Reading a nanobody interface on an acylphosphatase

The surface to be covered belongs to an acylphosphatase from the DPANN group of archaea. One side of it is helical, with Gly52, Glu56, Met59, Arg60 and Lys63. The other is built from strands, with Lys4, Val74, Glu75, Ala76, Asn77 and Asp78. Acids and bases sit close together here, with only small greasy patches between them, so a binder has to match charges as well as fill space.

The binder is a nanobody, a single antibody domain that reaches its target mainly through three variable loops, CDR1, CDR2 and CDR3. Both chains are numbered sequentially from their first residue. Every structure and every binding outcome below is calculated by a model; none has been measured in a laboratory.

Target sequence: MAIKRVCMVLKGKVQGVFFRDFAKQNANKLGIVGYAKNLRNGDLEIVAQGEGGKVEEFMRLCKRGPIFAKVETVEANDEDIESEDEYEFFDIRYS

Starting nanobody: QVKLEESGGGSVQAGGSLRLSCAASGHTSSFKYMGWFRQVPGKEREGVARIRRDLDIAWYADSVRDRFTISQDNAKNTVYLQMNSLKLEDTAIYYCTLLPSGPFGENAPGLVWGQGTQVTVSS

The predicted pose of the binder on its target:
Amino acid sequence: MAIKRVCMVLKGKVQGVFFRDFAKQNANKLGIVGYAKNLRNGDLEIVAQGEGGKVEEFMRLCKRGPIFAKVETVEANDEDIESEDEYEFFDIRYS
Amino acid sequence: QVKLEESGGGSVQAGGSLRLSCAASGHTSSFKYMGWFRQVPGKEREGVARIRRDLDIAWYADSVRDRFTISQDNAKNTVYLQMNSLKLEDTAIYYCTLLPSGPFGENAPGLVWGQGTQVTVSS
Repeated sequence: MAIKRVCMVLKGKVQGVFFRDFAKQNANKLGIVGYAKNLRNGDLEIVAQGEGGKVEEFMRLCKRGPIFAKVETVEANDEDIESEDEYEFFDIRYS
Repeated sequence: QVKLEESGGGSVQAGGSLRLSCAASGHTSSFKYMGWFRQVPGKEREGVARIRRDLDIAWYADSVRDRFTISQDNAKNTVYLQMNSLKLEDTAIYYCTLLPSGPFGENAPGLVWGQGTQVTVSS
């Protein structure tokens, strides 16, 4: 059972629609740690770390998004994990 | 059996564009990703872009980010690579691939490779 870390950049109507709260709620249910952060260009950045299958399920939920979001594009990067302790919980970041 | 047919390669001047296509035939349902690798002769193959077929989520190598776009037409089991602002270093053989995955799984079946298509960028 492998731990994965993925960084997603979501484009579309993704800010101002409670997306970060949606991501946190689902991350907590799935045992995902990381963060969700609004970017200045209007995009949403989400880092998700957890068990590989749970990360995949979380990515599916984020592609759907909360009810008022319109996710048009998602770009992803797999990240190397130098320390699994870098994230202890799923955080909402404001800057 | 699964087969991949690439098209769209060729020669172009630096700064130009090309669009590669790759159609998969056969039973592809066990492959979560389609994508592109490239190889400069004498070097190892490197990943260029891949797309998660069921979610339409794209991954790109840093060297091509913002210049290349991967897209798909799932009804045709076809993936496309739009290559803009081409550079001399993009000259390579481009291989279409079907990629298994499964973080839960046993090792998925190995990659399926196309025959490759030459892209040549000249100044």

The starting nanobody is the first parent sequence. The model finds no placement for it on the target that can be trusted, so early contacts are often unknown. Each design is compared with the parent sequence of its moment, and replaces it only if it is predicted to do better.

What happens if two large CDR2 side chains shrink together, in Leu55Ala + Trp59Leu? Alanine keeps almost nothing of leucine's bulk, and leucine gives up tryptophan's broad aromatic face.
Prediction: this design is expected to reduce affinity, and the parent sequence stays. Neither version has a trustworthy placement, so no contact can be blamed. Lost greasy surface is a plausible reason, but the two substitutions are not separated.

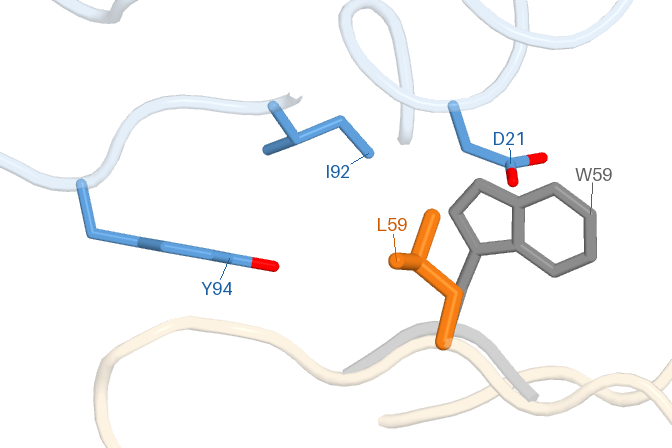
Trp59Leu in close-up, with the old side chain gray, the new one orange and target residues Asp21, Ile92 and Tyr94 blue; the old binder is laid onto the new pose. Throughout, dashed lines are the polar contacts of just the one model drawn; some don't hold up in repeat predictions, and the text doesn't count them.

Does the far end of CDR3 tolerate a side chain where it had none, in Gly110Asn? Asparagine is polar and modest in size, but it is less flexible than glycine.
Prediction: computed binding stays about level, so the substitution is not carried forward. The placement is again uncertain before and after, and the contacts offer no explanation.

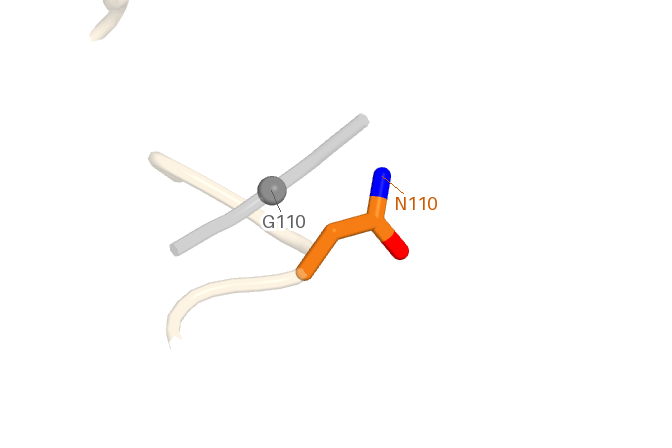
Gly110Asn in close-up, with no target residue close enough to be drawn.

What does a bulkier, greasier residue do in CDR2, in Ala58Ile? Isoleucine adds a branched hydrocarbon side chain to a position that had only a methyl group.
Prediction: computed binding goes up, and Ile58 joins the parent sequence. The model now places the binder with its residue 58 backbone hydrogen-bonded to the backbone of the target's Val74 and Ala76. Since the backbone makes those bonds, the side chain probably helps indirectly, perhaps by favoring an extended strand-like shape.

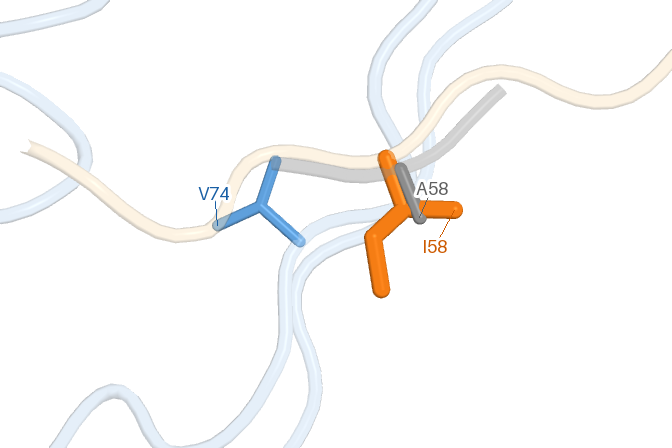
Ala58Ile in close-up, beside target residue Val74.

Can CDR2 trade grease for charge at two places, in Leu55Asp + Ile58Arg? One substitution brings in an acid, the other a long base.
Prediction: no real change is expected, and the parent sequence is kept. Leu55 had rested against the target's Arg60 and Lys63, and Asp55 loses that contact while its backbone still bonds to Lys63. Arg58 keeps the backbone pairing with Val74 and Ala76, though Trp59 no longer lies against Asn77. The surviving backbone bonds may explain the level result, but the pair hides what each substitution does alone.

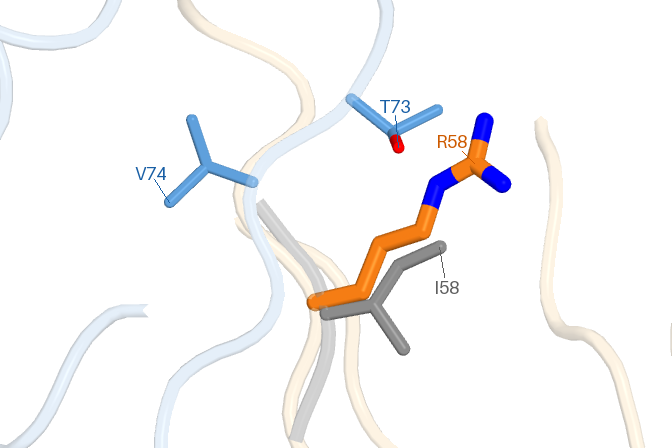
Ile58Arg in close-up, beside target residues Thr73 and Val74.

What if a base leaves CDR2 while a rigid residue leaves CDR3, in Arg50Thr + Pro103Leu? Threonine is short and uncharged; leucine is greasy and more flexible than proline.
Prediction: a large drop in affinity is expected, and the parent sequence stands. Arg50 had formed a salt bridge with the target's Asp78, while Pro103 only grazed Glu56 and Asp78. The new design has no dependable placement. Threonine cannot replace a positive charge facing an acid, which probably matters, but the share owed to Pro103Leu is unknown.

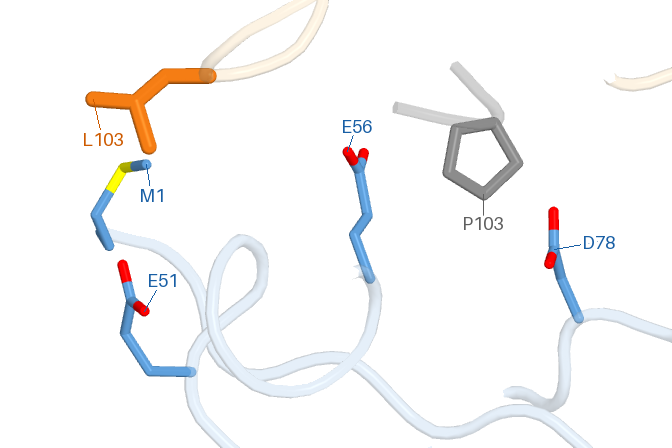
Pro103Leu in close-up, beside target residues Met1, Glu51, Glu56 and Asp78, with the variant laid onto the earlier design's pose.

Is the branched shape of isoleucine needed in CDR2, or will a straighter greasy chain serve, in Ile58Met?
Prediction: computed binding barely moves, and Ile58 remains in the parent sequence. Met58 keeps the same backbone pairing with the target's Val74 and Ala76. The two side chains are similar in size and greasiness, which likely explains why they are interchangeable here.

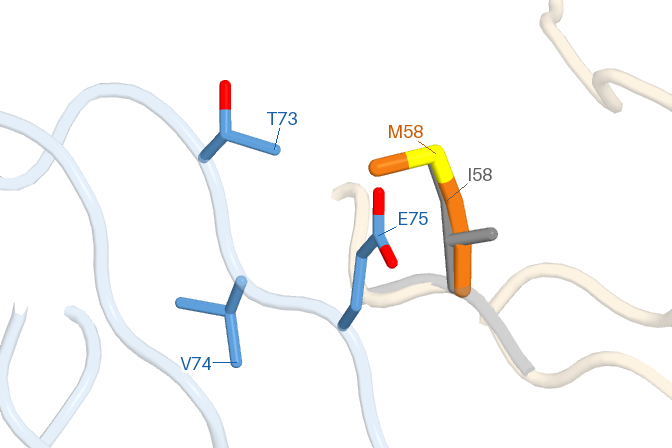
Ile58Met in close-up, beside target residues Thr73, Val74 and Glu75.

What follows when a CDR2 base becomes neutral but stays polar, in Arg52Gln?
Prediction: the outcome is roughly unchanged, and Arg52 is retained. The arginine side chain had hydrogen-bonded to the backbone of the target's Glu56, but it also sat near Arg60, a like charge. Gln52 makes no steady contact, while the binder's Asp54 gains a salt bridge with Arg60. One loss and one gain may roughly cancel.

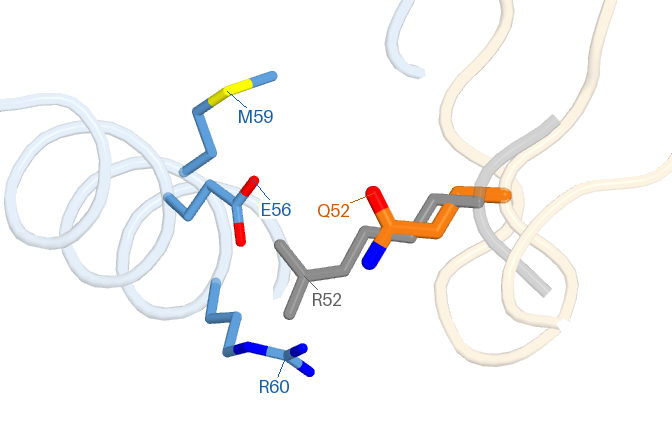
Arg52Gln in close-up, beside target residues Glu56, Met59 and Arg60.

Could a positive charge replace an aromatic ring in CDR1, in Tyr33Arg?
Prediction: affinity is expected to fall sharply, and Tyr33 stays. The tyrosine had only light contact with the target's Glu56, and the arginine design has no reliable placement. An arginine near an acid might have looked promising, so charge alone does not account for this, and the contacts do not show what does.

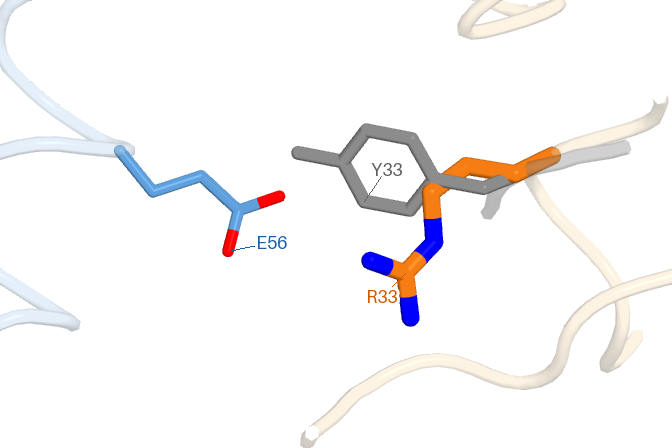
Tyr33Arg in close-up, beside target residue Glu56.

What comes of reshaping a greasy CDR2 residue while an acid in CDR3 becomes a large aromatic, in Leu55Ile + Glu106Trp?
Prediction: this design is expected to enhance affinity, and both substitutions are carried forward. Ile55 repeats what Leu55 did, lying against the target's Arg60 and Lys63 with its backbone bonded to Lys63. Neither Glu106 nor Trp106 holds a steady contact with the target. What appears instead is the binder's Phe104 against the target's Val55. Trp106 might steady CDR3 from within, but the credit cannot be divided.

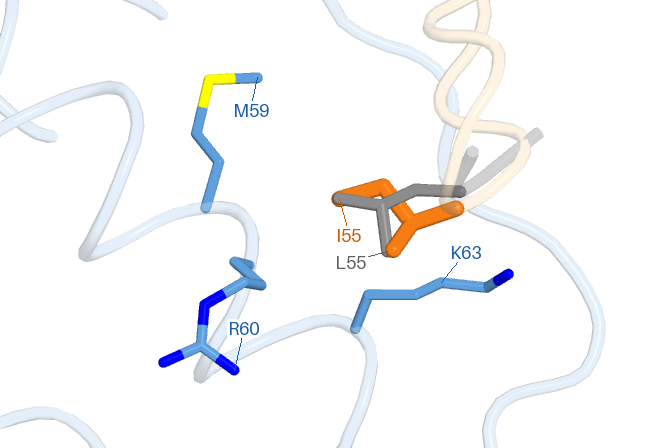
Leu55Ile in close-up, beside target residues Met59, Arg60 and Lys63.

What if the start of CDR3 loosens, in Pro100Gly? Proline is the stiffest residue and glycine the most flexible.
Prediction: binding is calculated to improve, and Gly100 enters the parent sequence. Position 100 has no steady contact with the target in either form, but Ile58 in CDR2 now also rests against Glu75. A freer loop may let the binder settle more closely, though this is only an inference.

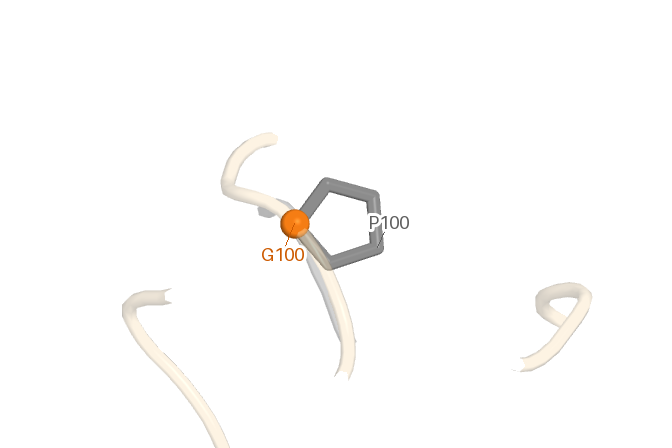
Pro100Gly in close-up, with no target residue close enough to be drawn.

Does the other end of CDR3 accept a side chain now that the parent sequence has changed, in Gly110Asn?
Prediction: computed binding goes down, and Gly110 is kept. Neither residue steadily contacts the target, but Ile58 loses its place against Glu75. The same substitution made little difference in the starting nanobody, so its effect depends on the surrounding sequence. Asparagine's lower flexibility may matter more in this version.

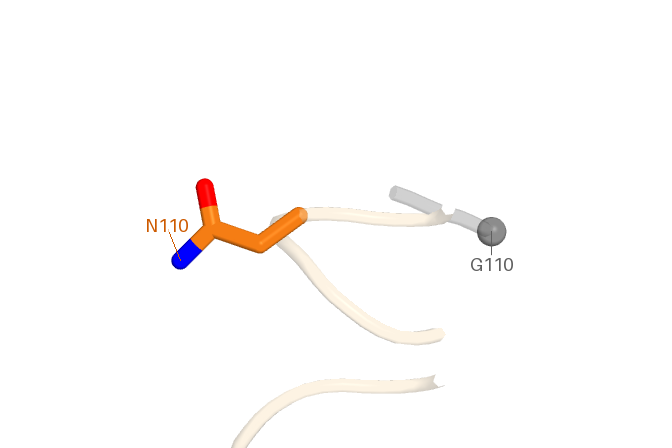
Gly110Asn in close-up, with the old binder laid onto the new pose and no target residue close enough to be drawn.

How does CDR3 respond when one residue gains a polar side chain and another loses its bulk, in Gly102Asn + Leu111Ala?
Prediction: a gain in affinity is expected, and both substitutions are carried forward. Gly102 had bonded through its backbone to the target's Glu56; Asn102 gives that up for light contact with Lys4, Gly52 and Glu56. Position 111 has no steady contact either way. Phe104 leaves Glu56, but Arg52 now forms a salt bridge with it. That pairing of opposite charges may underlie the gain, though the pair does not show which substitution brings it about.

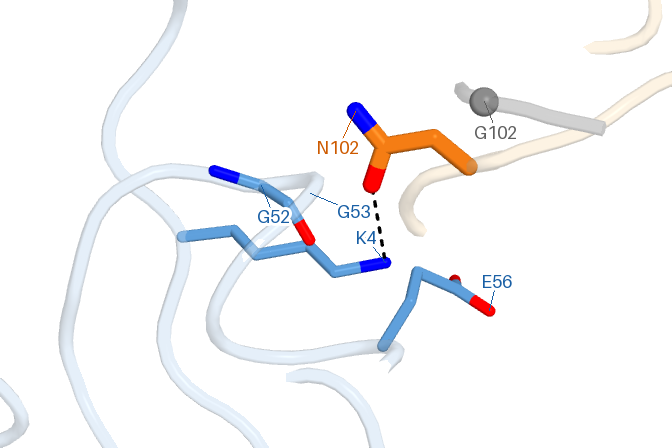
Gly102Asn in close-up, beside target residues Lys4, Gly52, Gly53 and Glu56.

What if CDR1 swaps one ring for a smaller, more polar one while CDR3 gains an acid, in Tyr33His + Ala108Glu?
Prediction: affinity is expected to drop, and the parent sequence holds. Tyr33 had both hydrogen-bonded to the target's Glu56 and rested against it; His33 makes no steady contact. Arg52 also loses its bond to the Glu56 backbone, and Ile55 its contact with Lys63. The missing tyrosine contacts may contribute, but position 108, which touches nothing steadily, changed too.

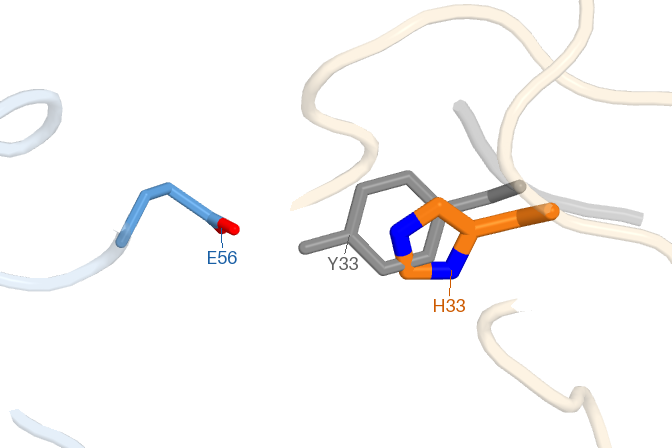
Tyr33His in close-up, beside target residue Glu56.

How does an acid fare in place of a rigid, neutral CDR3 residue, in Pro103Glu?
Prediction: computed binding falls a long way, and Pro103 stays. The proline had brushed the target's Glu56 and Asp78, and Glu103 still brushes Glu56. Lys32 gains a salt bridge with Glu56 and Phe104 moves against it, but Arg52 loses its own salt bridge there. Phe104 and the Gly105 backbone both let go of Asp78. Placing a negative charge beside target acids probably causes repulsion.

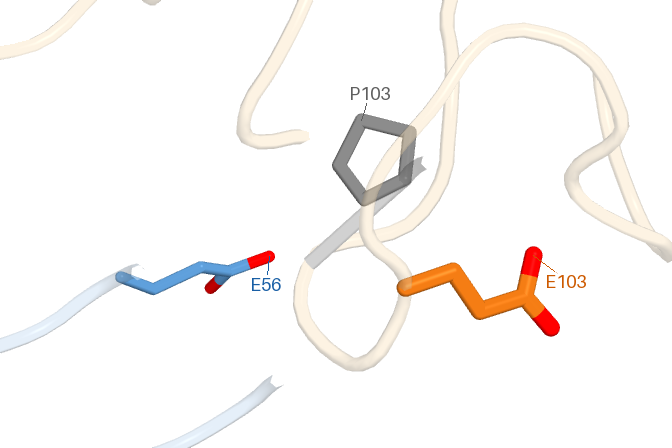
Pro103Glu in close-up, beside target residue Glu56, with the old binder laid onto the new pose.

And what does the CDR3 acid do without any change in CDR1, in Ala108Glu?
Prediction: the model expects weaker binding, and Ala108 remains. Neither residue holds a steady contact with the target, so the contacts do not explain the loss. It does show that Ala108Glu is unfavorable by itself, leaving the contribution of Tyr33His in the earlier pair unsettled.

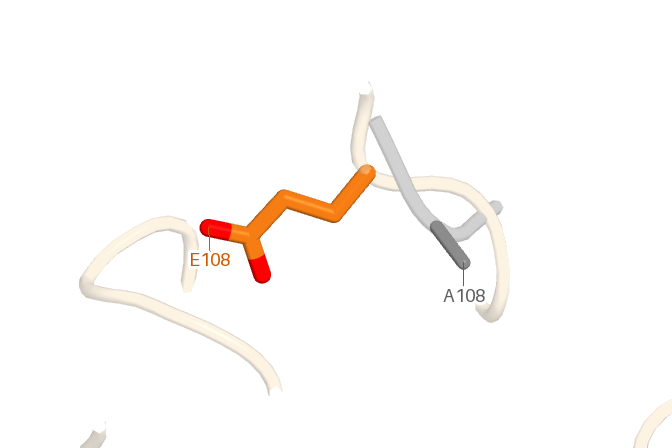
Ala108Glu in close-up, with no target residue close enough to be drawn.

Can CDR3 take a greasy residue and a base close together, in Asn107Leu + Pro109Lys?
Prediction: affinity is expected to suffer badly, and the parent sequence is unchanged. None of the old or new residues steadily meets the target, yet contacts elsewhere shift. Lys32 gains a salt bridge with Glu56, while Arg52 loses its own and Trp59 leaves Asn77. A disturbed loop could be the cause, but the two substitutions remain entangled.

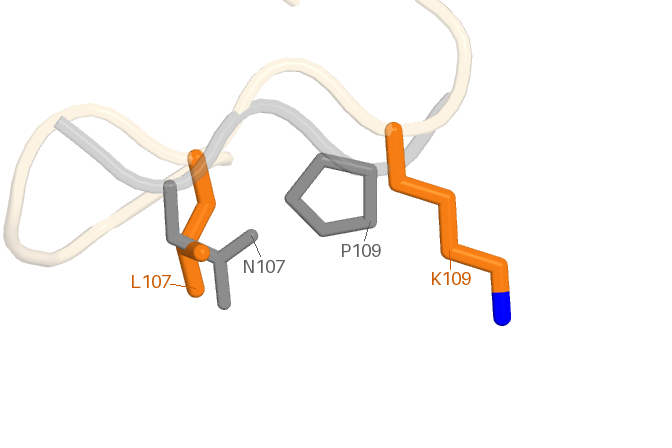
Asn107Leu + Pro109Lys in close-up, with no target residue close enough to be drawn.

What if CDR2 exchanges a base for a rigid residue and a compact greasy one for a large aromatic, in Arg52Pro + Ile55Tyr?
Prediction: a steep loss of affinity is expected, and neither substitution is kept. Pro52 makes none of Arg52's bonds to Glu56. Tyr55 stays against Lys63 and its side chain bonds to the backbone of Lys63 and Val71, but Arg60 is left uncovered. The whole pose shifts: Asp56 gains a salt bridge with Lys63, while Arg50 loses its own with Asp78, and Tyr33 and Trp59 lose hydrogen bonds to Glu56 and Asp78. New contacts do not seem to repay the lost charge pairing, though the blame cannot be split.

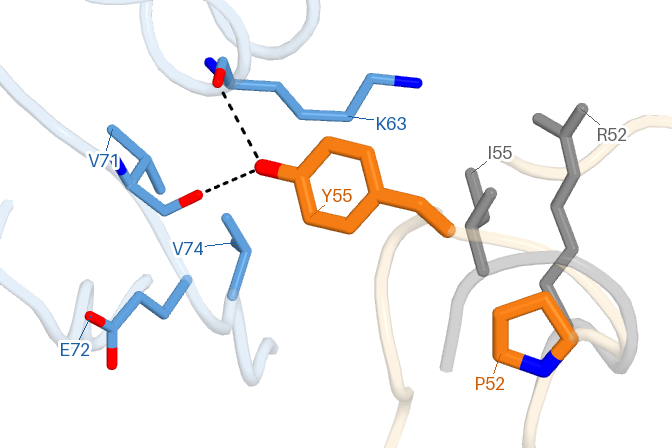
Arg52Pro + Ile55Tyr in close-up, beside target residues Lys63, Val71, Glu72 and Val74, with the old binder laid onto the new pose.

The best design overall is therefore the parent sequence that came out of Gly102Asn + Leu111Ala. It carries Leu55Ile, Ala58Ile, Pro100Gly, Gly102Asn, Glu106Trp and Leu111Ala, and is predicted to bind far better than the starting nanobody, now with a confident placement.

Final nanobody: QVKLEESGGGSVQAGGSLRLSCAASGHTSSFKYMGWFRQVPGKEREGVARIRRDIDIIWYADSVRDRFTISQDNAKNTVYLQMNSLKLEDTAIYYCTLLGSNPFGWNAPGAVWGQGTQVTVSS

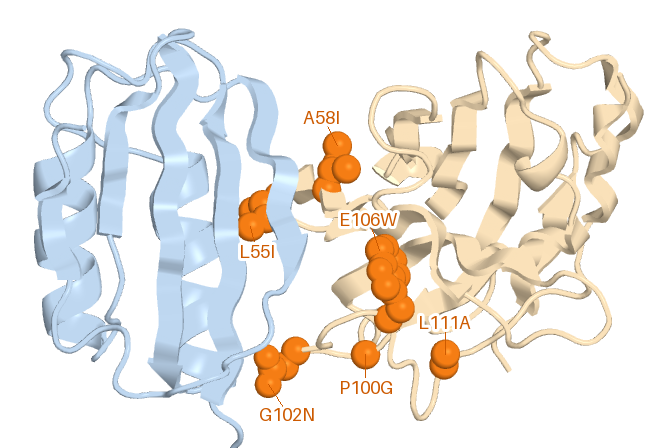
The whole final complex, with the target pale blue, the binder pale orange and the side chains that differ from the start shown as orange spheres.

What does this target want from a binder? The predictions favor a CDR2 that does most of the work. Bases at positions 50 and 52 suit the target's acids, Asp78 and Glu56. Both positions come with doubt: Arg50 was lost only alongside another substitution, and Arg52Gln cost little before the salt bridge with Glu56 had formed. Asp54 answers the target's Arg60, and Arg65, in the framework, answers Glu75.

Between these charges, position 55 suits a compact greasy residue, leucine or isoleucine, against Arg60 and Lys63. Position 58 favors isoleucine or methionine over alanine, while its backbone pairs with Val74 and Ala76. Ile57 and Trp59 cover the greasy patch around Met59, and Trp59 also bonds to Asp78.

In CDR1, Tyr33 is worth keeping beside Glu56: arginine there is predicted to be very costly, while histidine was tried only with a second substitution. In CDR3, Phe104 rests against Lys4 and Asp78, and the Gly105 backbone bonds to Asp78. Position 103 should not carry an acid, because Glu56 and Asp78 are close by.

Finally, residues that never touch the target still matter. The predictions favor glycine at 100 and 110 and disfavor glutamate at 108, so the loop behind the contacts deserves as much care as the contacts themselves.